The target was a FAS1-like dehydratase domain-containing protein from Actinomycetota, possibly just one domain of it: MALSAEFLGRTYRADAAHIVSADEVRAFLHAIGEPSGDIAPPTFAIKLALAESESVMKSPELGLDWSRVVHGDQRFEYHRPIRVGDALDCETVIDAIKSVAGNDIITTRCDLTTNSELIVRSWAVLFFRGPEK

The starting design was a 78-residue minibinder: GRRLIIDIRFRPREIDPDRDLYELDATVTVIDADSGRVLKVASVSAVFRRKKDEPLPLAFVMRKILYAAGREAMDFLR

Backbone model:
Amino acid sequence: MALSAEFLGRTYRADAAHIVSADEVRAFLHAIGEPSGDIAPPTFAIKLALAESESVMKSPELGLDWSRVVHGDQRFEYHRPIRVGDALDCETVIDAIKSVAGNDIITTRCDLTTNSELIVRSWAVLFFRGPEK
Amino acid sequence: GRRLIIDIRFRPREIDPDRDLYELDATVTVIDADSGRVLKVASVSAVFRRKKDEPLPLAFVMRKILYAAGREAMDFLR
């Protein structure tokens, strides 16, 4: 069943802000071979954005089959770096829904904000393959 | 500060269809959001096996891409 267009534009907000810790930023910097510091690498945001998008997209009301998911494109728009100590609120929007030949193509947008200031906007394109046969 | 776009485009490809062997190619593009100028293009590939009825190992593949994209884009955020 194709995902209903009624979900287009719906907004989902995470229950609590994520406080960016020194430990998690340091671990990510170490993993990519960069010196320790208080600025998170640009792709650090994907952990937060993907976790929230998955939570939204796994909601039973959407009826999506996660055994058939393929990650398509990913895009980040940075307005400033994420820094240790940021309290990031996450808001997810189902930004596009397309159904083609029994497959669903869904774009989610996740906004990471602090004090209502947009820090990072993230888009993920997810492709849900239709059943074989 | 500088506004950046970091675009990651995935292209899956079957290596051996009879053995469930796949390659995921990723192109990482760093763009100055104000001018539209491309600052850097980098490519990363990961090879993985997907057993019948298993989900794709998304976390593993994304970890490789997160590391590559982070390394490629880090200097533009300073």

The site had two parts. The binder's first strand ran alongside the target strand from Val70 to Tyr78, pairing backbone to backbone. The binder's helix lay against the target's Phe28, Ala31, Ile32, Pro41, Pro42, Thr43 and Ile46, a largely nonpolar surface. Salt bridges joined binder Arg3 to target Glu77 and binder Arg78 to target Glu34.

All structures and binding outcomes here were predictions from modeled complexes, not measurements. Each mutant was built on the current lead, initially the starting design, and compared with it.

## Mutant 1: D7Y + G70M

For binding the target, D7Y + G70M was predicted to leave the binder on par with the current lead. On the binder's strand, Tyr7 turned a glancing contact into a hydrogen bond with target Asp73 and packing against Asp73 and Arg75. On the helix, Met70 met target Ile32, Pro42 and Thr43. However, the backbone hydrogen bonds from binder positions 66 and 70 to Thr43 disappeared, perhaps canceling the gains.

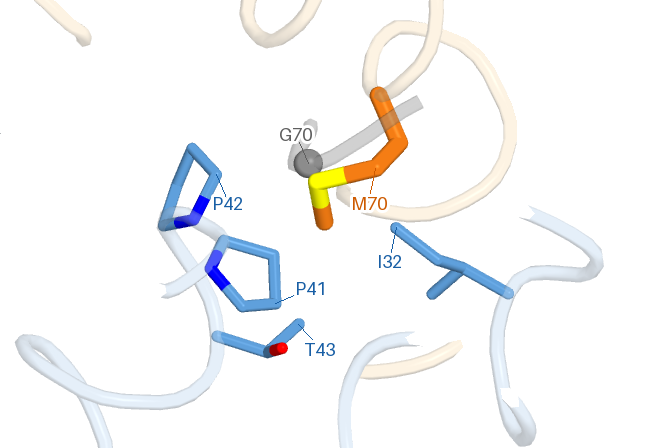
G70M beside target Ile32, Pro41, Pro42 and Thr43, with the old side chain gray, the new one orange and target residues blue. Dashes in these pictures mark polar contacts in a single prediction; the text counts only contacts that most of the models share.

## Mutant 2: Y67Q + M74S

Bearing Y67Q + M74S, the binder was expected to bind with about the same strength. Both helix positions lost nonpolar contact. Gln67 kept target Ile32 but let go of Phe28 and Ala31, while Ser74 kept target Glu34 but not Pro41. The contacts did not explain why this cost so little.

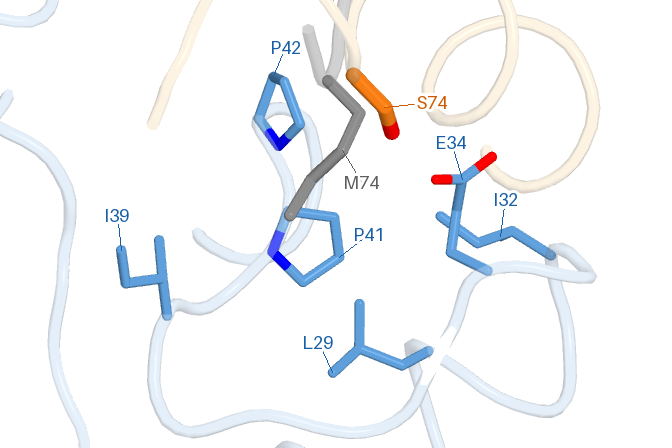
M74S with target Ile32, Glu34, Pro41 and Pro42.

## Mutant 3: R2M + I8H

Following R2M + I8H, the modeled complex was less stable. Binder Met2 made new contacts with target Pro42 and Tyr78, but the strand pairing slipped by two residues. Binder positions 2, 4 and 6 took the backbone partners that had belonged to 4, 6 and 8, and His8 moved from target Gln74 to His71 and Gly72. The new register probably fitted less well, though either edit could have caused it.

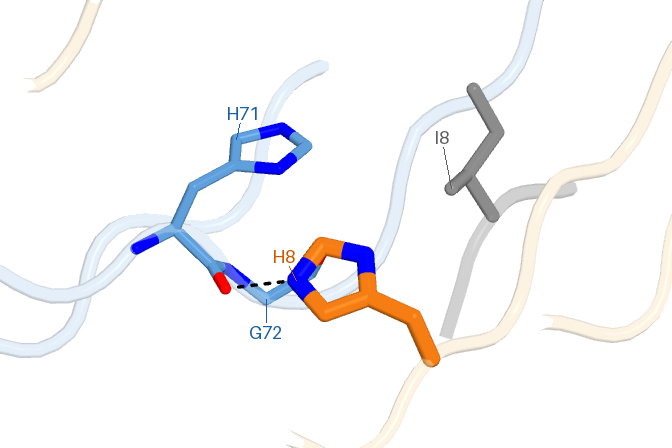
I8H near target His71 and Gly72, with the old binder laid onto the new pose.

## Mutant 4: R9A + L77W

Against the target, R9A + L77W was predicted to perform better than the current lead. Binder Leu77, late in the helix, had rested on target Pro42 and Tyr78. Trp77 kept both, reached Pro41 and Pro81, and hydrogen-bonded to the backbone of Ala40. On the binder's strand, Ala9 gave up most of arginine's contact with target Asp73.

A broad indole ring suits proline-rich surfaces and brings an NH donor, making tryptophan a plausible contributor, but neither edit was tested alone. Both were carried forward in the new lead.

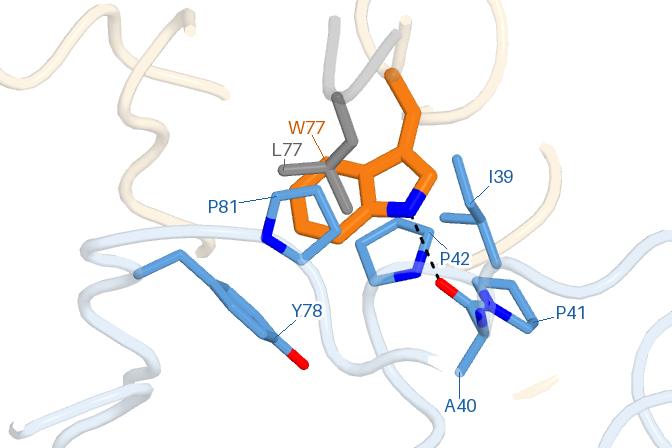
L77W among target Ala40, Pro41, Pro42, Tyr78 and Pro81.

## Mutant 5: R50Y + E54Q

The predicted outcome of R50Y + E54Q was essentially no change in affinity. In a binder loop, Arg50 had hydrogen-bonded to the backbone of target Ser67 while sitting near the like-charged Arg129. Tyr50 removed that charge pairing and bonded to Arg129 instead, apparently an even trade. Binder Gln54 only grazed Ser67, as glutamate had.

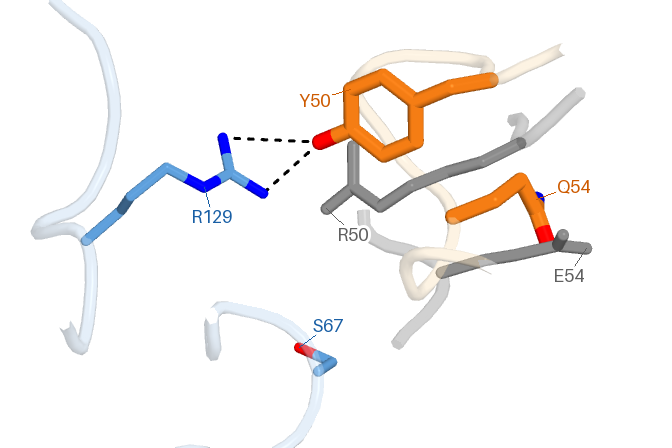
R50Y + E54Q near target Ser67 and Arg129.

## Mutant 6: L4F

In silico, L4F made little difference to affinity. Binder position 4 held target Tyr78 through a backbone hydrogen bond, which phenylalanine made just as leucine had. The side chain seemed to matter little here.

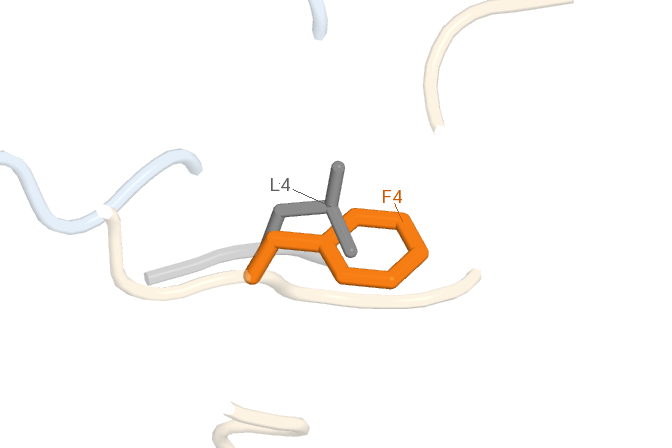
L4F, with no target residue close enough to be drawn.

## Mutant 7: R3D + P12A

R3D + P12A was predicted to make the binder inferior to the current lead. Binder Asp3 hydrogen-bonded to target His79, but it replaced the salt bridge to Glu77 with a negative charge that would suit that neighborhood poorly. Farther along the binder's strand, Ala12 lost proline's contact with target Val70, and Phe10 lost its backbone bond to target Gly72. Weaker attachment at both ends could explain the result.

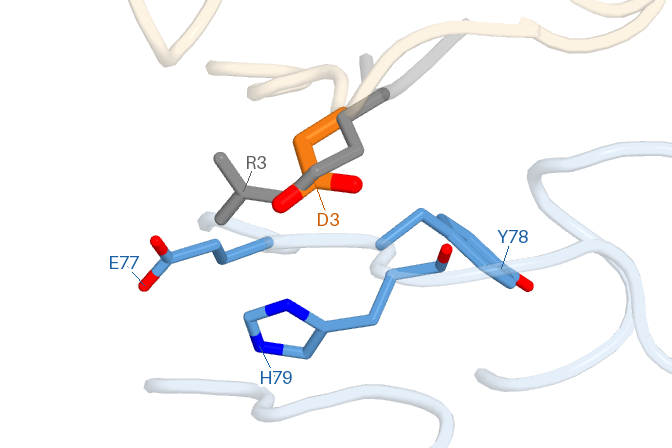
R3D beside target Glu77, Tyr78 and His79.

## Mutant 8: E54L + W77D

With E54L + W77D, the binder was expected to bind less strongly. Of tryptophan's partners on the target, Asp77 kept only Pro81. The pose shifted, and binder Tyr67 came away from target Phe28 and Ala31. Binder loop position 54 lost only a faint touch on target Ser67, so a charge on the proline-rich patch was the likelier problem.

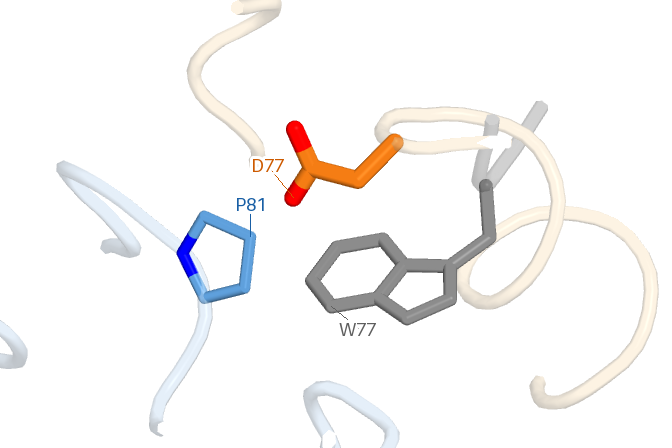
W77D near target Pro81, with the old binder laid onto the new pose.

## Mutant 9: D53S

After D53S, the modeled complex was about equally stable. Binder Asp53 had only brushed target Ser67, and serine made no lasting contact. This loop position evidently had little to lose.

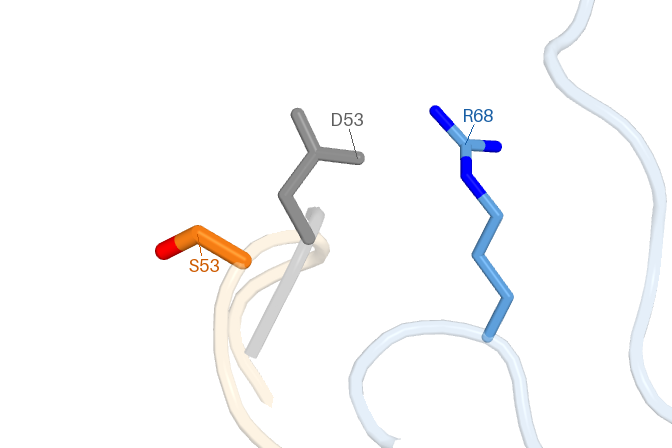
D53S near target Arg68.

## Mutant 10: D7P

The D7P mutant was predicted to perform worse than the current lead. Binder position 7 skimmed target Gln74 and Arg75 both before and after, so the contacts offered no explanation. Proline lacks a backbone NH and restricts the chain's geometry, so it may have strained a strand that had accepted tyrosine at the same position.

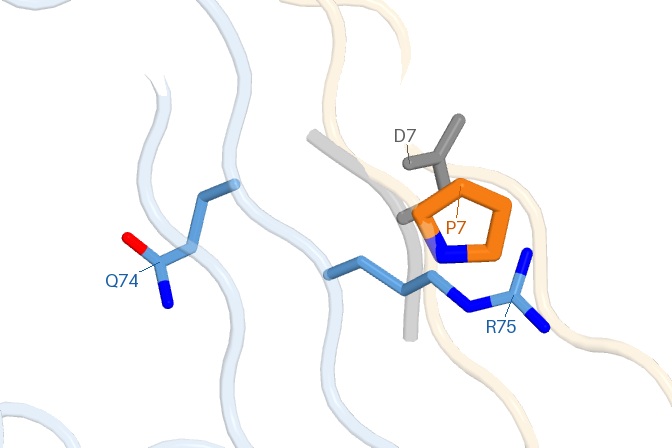
D7P beside target Gln74 and Arg75.

## Mutant 11: F10N + L56M

For F10N + L56M, the prediction was roughly unchanged affinity. Binder Phe10 had lain across target His71, Gly72 and Asp73. Asn10 covered less, but hydrogen-bonded to the His71 backbone and used its own backbone to reach Asp73. In the binder's loop, Met56 settled more closely on target Val69 and Val70. These contacts may have made up for the missing ring.

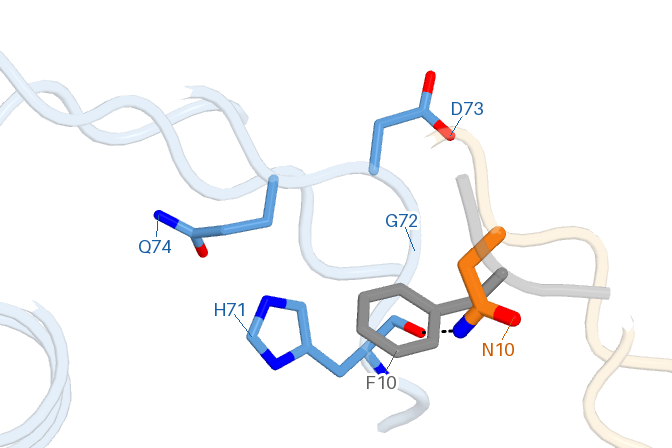
F10N with target His71, Gly72, Asp73 and Gln74.

## Mutant 12: L56A + Y67H

In the model, L56A + Y67H left affinity about where it was. Binder His67 covered target Phe28, Ala31 and Ile32 as tyrosine had, suggesting that a smaller ring could do the same job. Binder Ala56 gave up only leucine's marginal contacts.

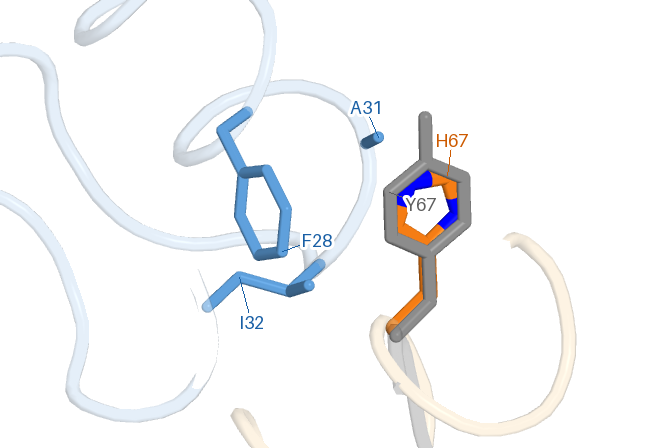
Y67H against target Phe28, Ala31 and Ile32.

## Mutant 13: I8N + G70T

As a partner for the target, I8N + G70T was predicted to fall below the current lead. Binder Thr70 added packing on target Pro41 and Pro42 and hydrogen bonds to Pro42 and Thr43, while Asn8 kept the backbone bond to target Gln74. Yet binder Phe10 and Leu66 lost their backbone bonds, and binder Ile6 left target Phe76. Asparagine is a poor strand former and branched threonine is awkward in helices, so either may have disturbed the fit.

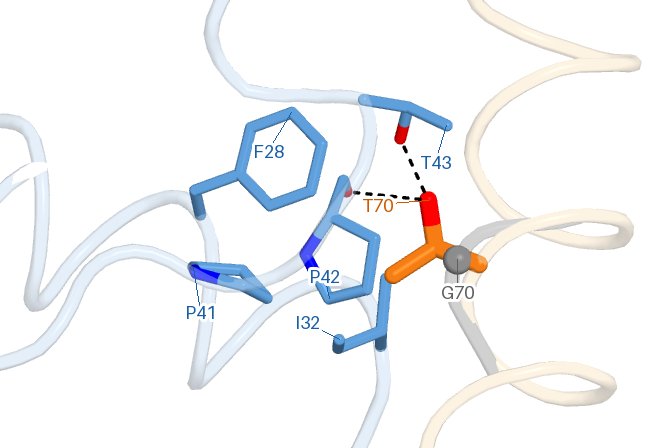
G70T with target Ile32, Pro41, Pro42 and Thr43.

## Mutant 14: I6Y + W77F

Carrying I6Y + W77F, the binder was expected to hold the target less tightly. Phe77 retained tryptophan's packing partners but could not hydrogen-bond to target Ala40. On the strand, Tyr6 added contact with target Tyr78, while binder Ala73 lost its hold on target Pro42. The missing bond or crowding by two neighboring rings could have been responsible, and this pair did not separate them.

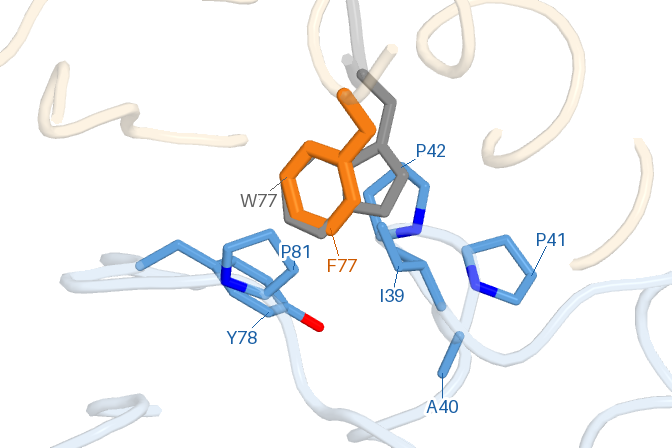
W77F among target Ala40, Pro41, Pro42, Tyr78 and Pro81.

## Mutant 15: L56W + W77V

Following L56W + W77V, the computed complex was about as stable as before. Binder Val77 reached only target Pro42 and lost the Ala40 bond, while Trp56 gained packing on target Val70. The loop contact may have compensated, or position 77 may have mattered less than its contacts implied. Either way, that tryptophan was not indispensable, and its hydrogen bond alone was an unconvincing explanation for the previous mutant.

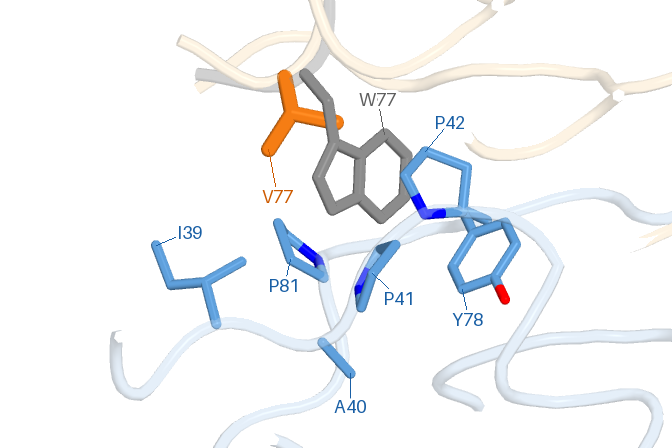
W77V with target Ala40, Pro41, Pro42, Tyr78 and Pro81.

## Mutant 16: L66F

Against the target, L66F was predicted to outperform the current lead. Binder Leu66 had packed on target Thr43 and Ile46 and made a backbone hydrogen bond to Thr43. Phe66 kept all this and extended to Gln74 and Phe76 on the target's strand. Binder Gly70 also regained its bond to Thr43, although binder Ile6 lost contact with Phe76.

As a lone edit, L66F could take the credit. The larger ring probably filled the space between the target's helix and strand more completely. This mutant became the current lead.

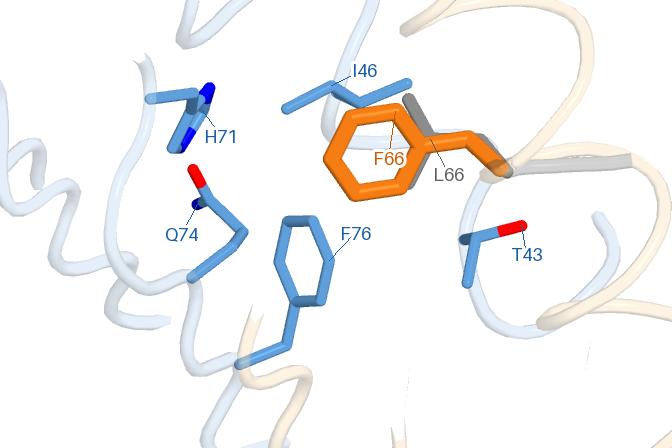
L66F among target Thr43, Ile46, Gln74 and Phe76.

## Mutant 17: L4E + I8M

The predicted outcome of L4E + I8M was no appreciable change in affinity. Binder Glu4 and Met8 preserved the backbone bonds to target Tyr78 and Gln74, respectively. Position 4 thus tolerated even a charge, and methionine appeared to be an adequate nonpolar replacement at position 8.

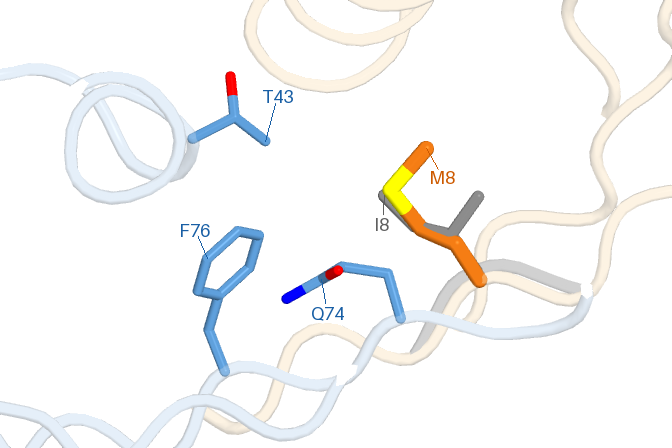
I8M near target Thr43, Gln74 and Phe76.

## Mutant 18: R3S + F10S

In silico, R3S + F10S lowered affinity. Binder Ser3 lost the salt bridge to target Glu77, the hydrogen bond to the Tyr78 backbone and most contact with His79. Ser10 hydrogen-bonded to target Gly72 and Asp73 but lacked phenylalanine's packing. Since an earlier mutant had tolerated asparagine at position 10, losing Arg3 was the stronger suspect, though this remained an inference.

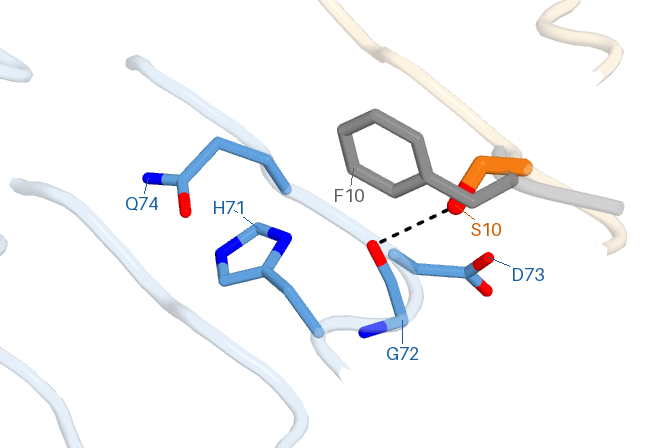
F10S with target His71, Gly72, Asp73 and Gln74.

## The resulting design

The best design was mutant 16, carrying R9A + L66F + L77W. It was predicted to bind better than the starting design, with a confidently modeled interface.

Its sequence was: GRRLIIDIAFRPREIDPDRDLYELDATVTVIDADSGRVLKVASVSAVFRRKKDEPLPLAFVMRKIFYAAGREAMDFWR

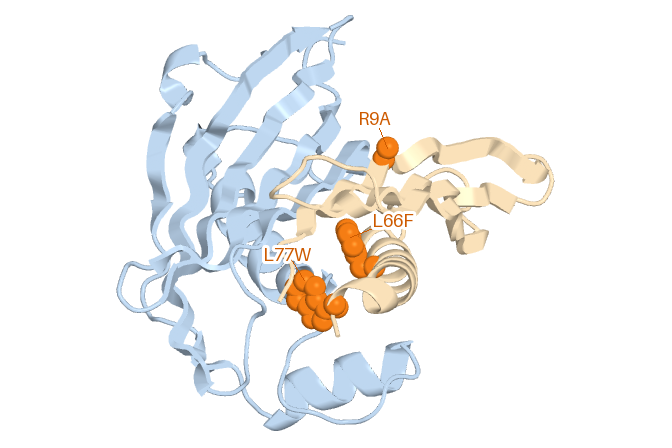
The final complex, with the target pale blue, the binder pale orange and side chains that differ from the start shown as orange spheres.

## What this target wanted

The predictions favored a binder strand held in register, with positions 4, 6, 8 and 10 paired to the backbone of target Tyr78, Phe76, Gln74 and Gly72. Arginine at binder position 3, facing target Glu77, looked worth keeping, as did nonpolar isoleucine or methionine at 8. Position 10 worked with phenylalanine or, alongside L56M, asparagine.

On the binder's helix, the clearest preference was phenylalanine at 66, bridging target Ile46 and Phe76. Tryptophan at 77 suited the target's prolines, although valine sufficed alongside L56W. Glycine at 70 allowed a backbone bond to target Thr43, and larger replacements brought no predicted gain. Binder positions 4, 67 and 74 and the loop positions tried from 50 to 56 were forgiving.

The predictions argued most directly against proline at binder position 7. Paired edits also cautioned against removing Arg3, placing histidine or asparagine at 8, putting threonine at 70 or aspartate at 77, and combining Tyr6 with Phe77. Added contacts did not reliably help when the existing strand pairing or helix contacts gave way.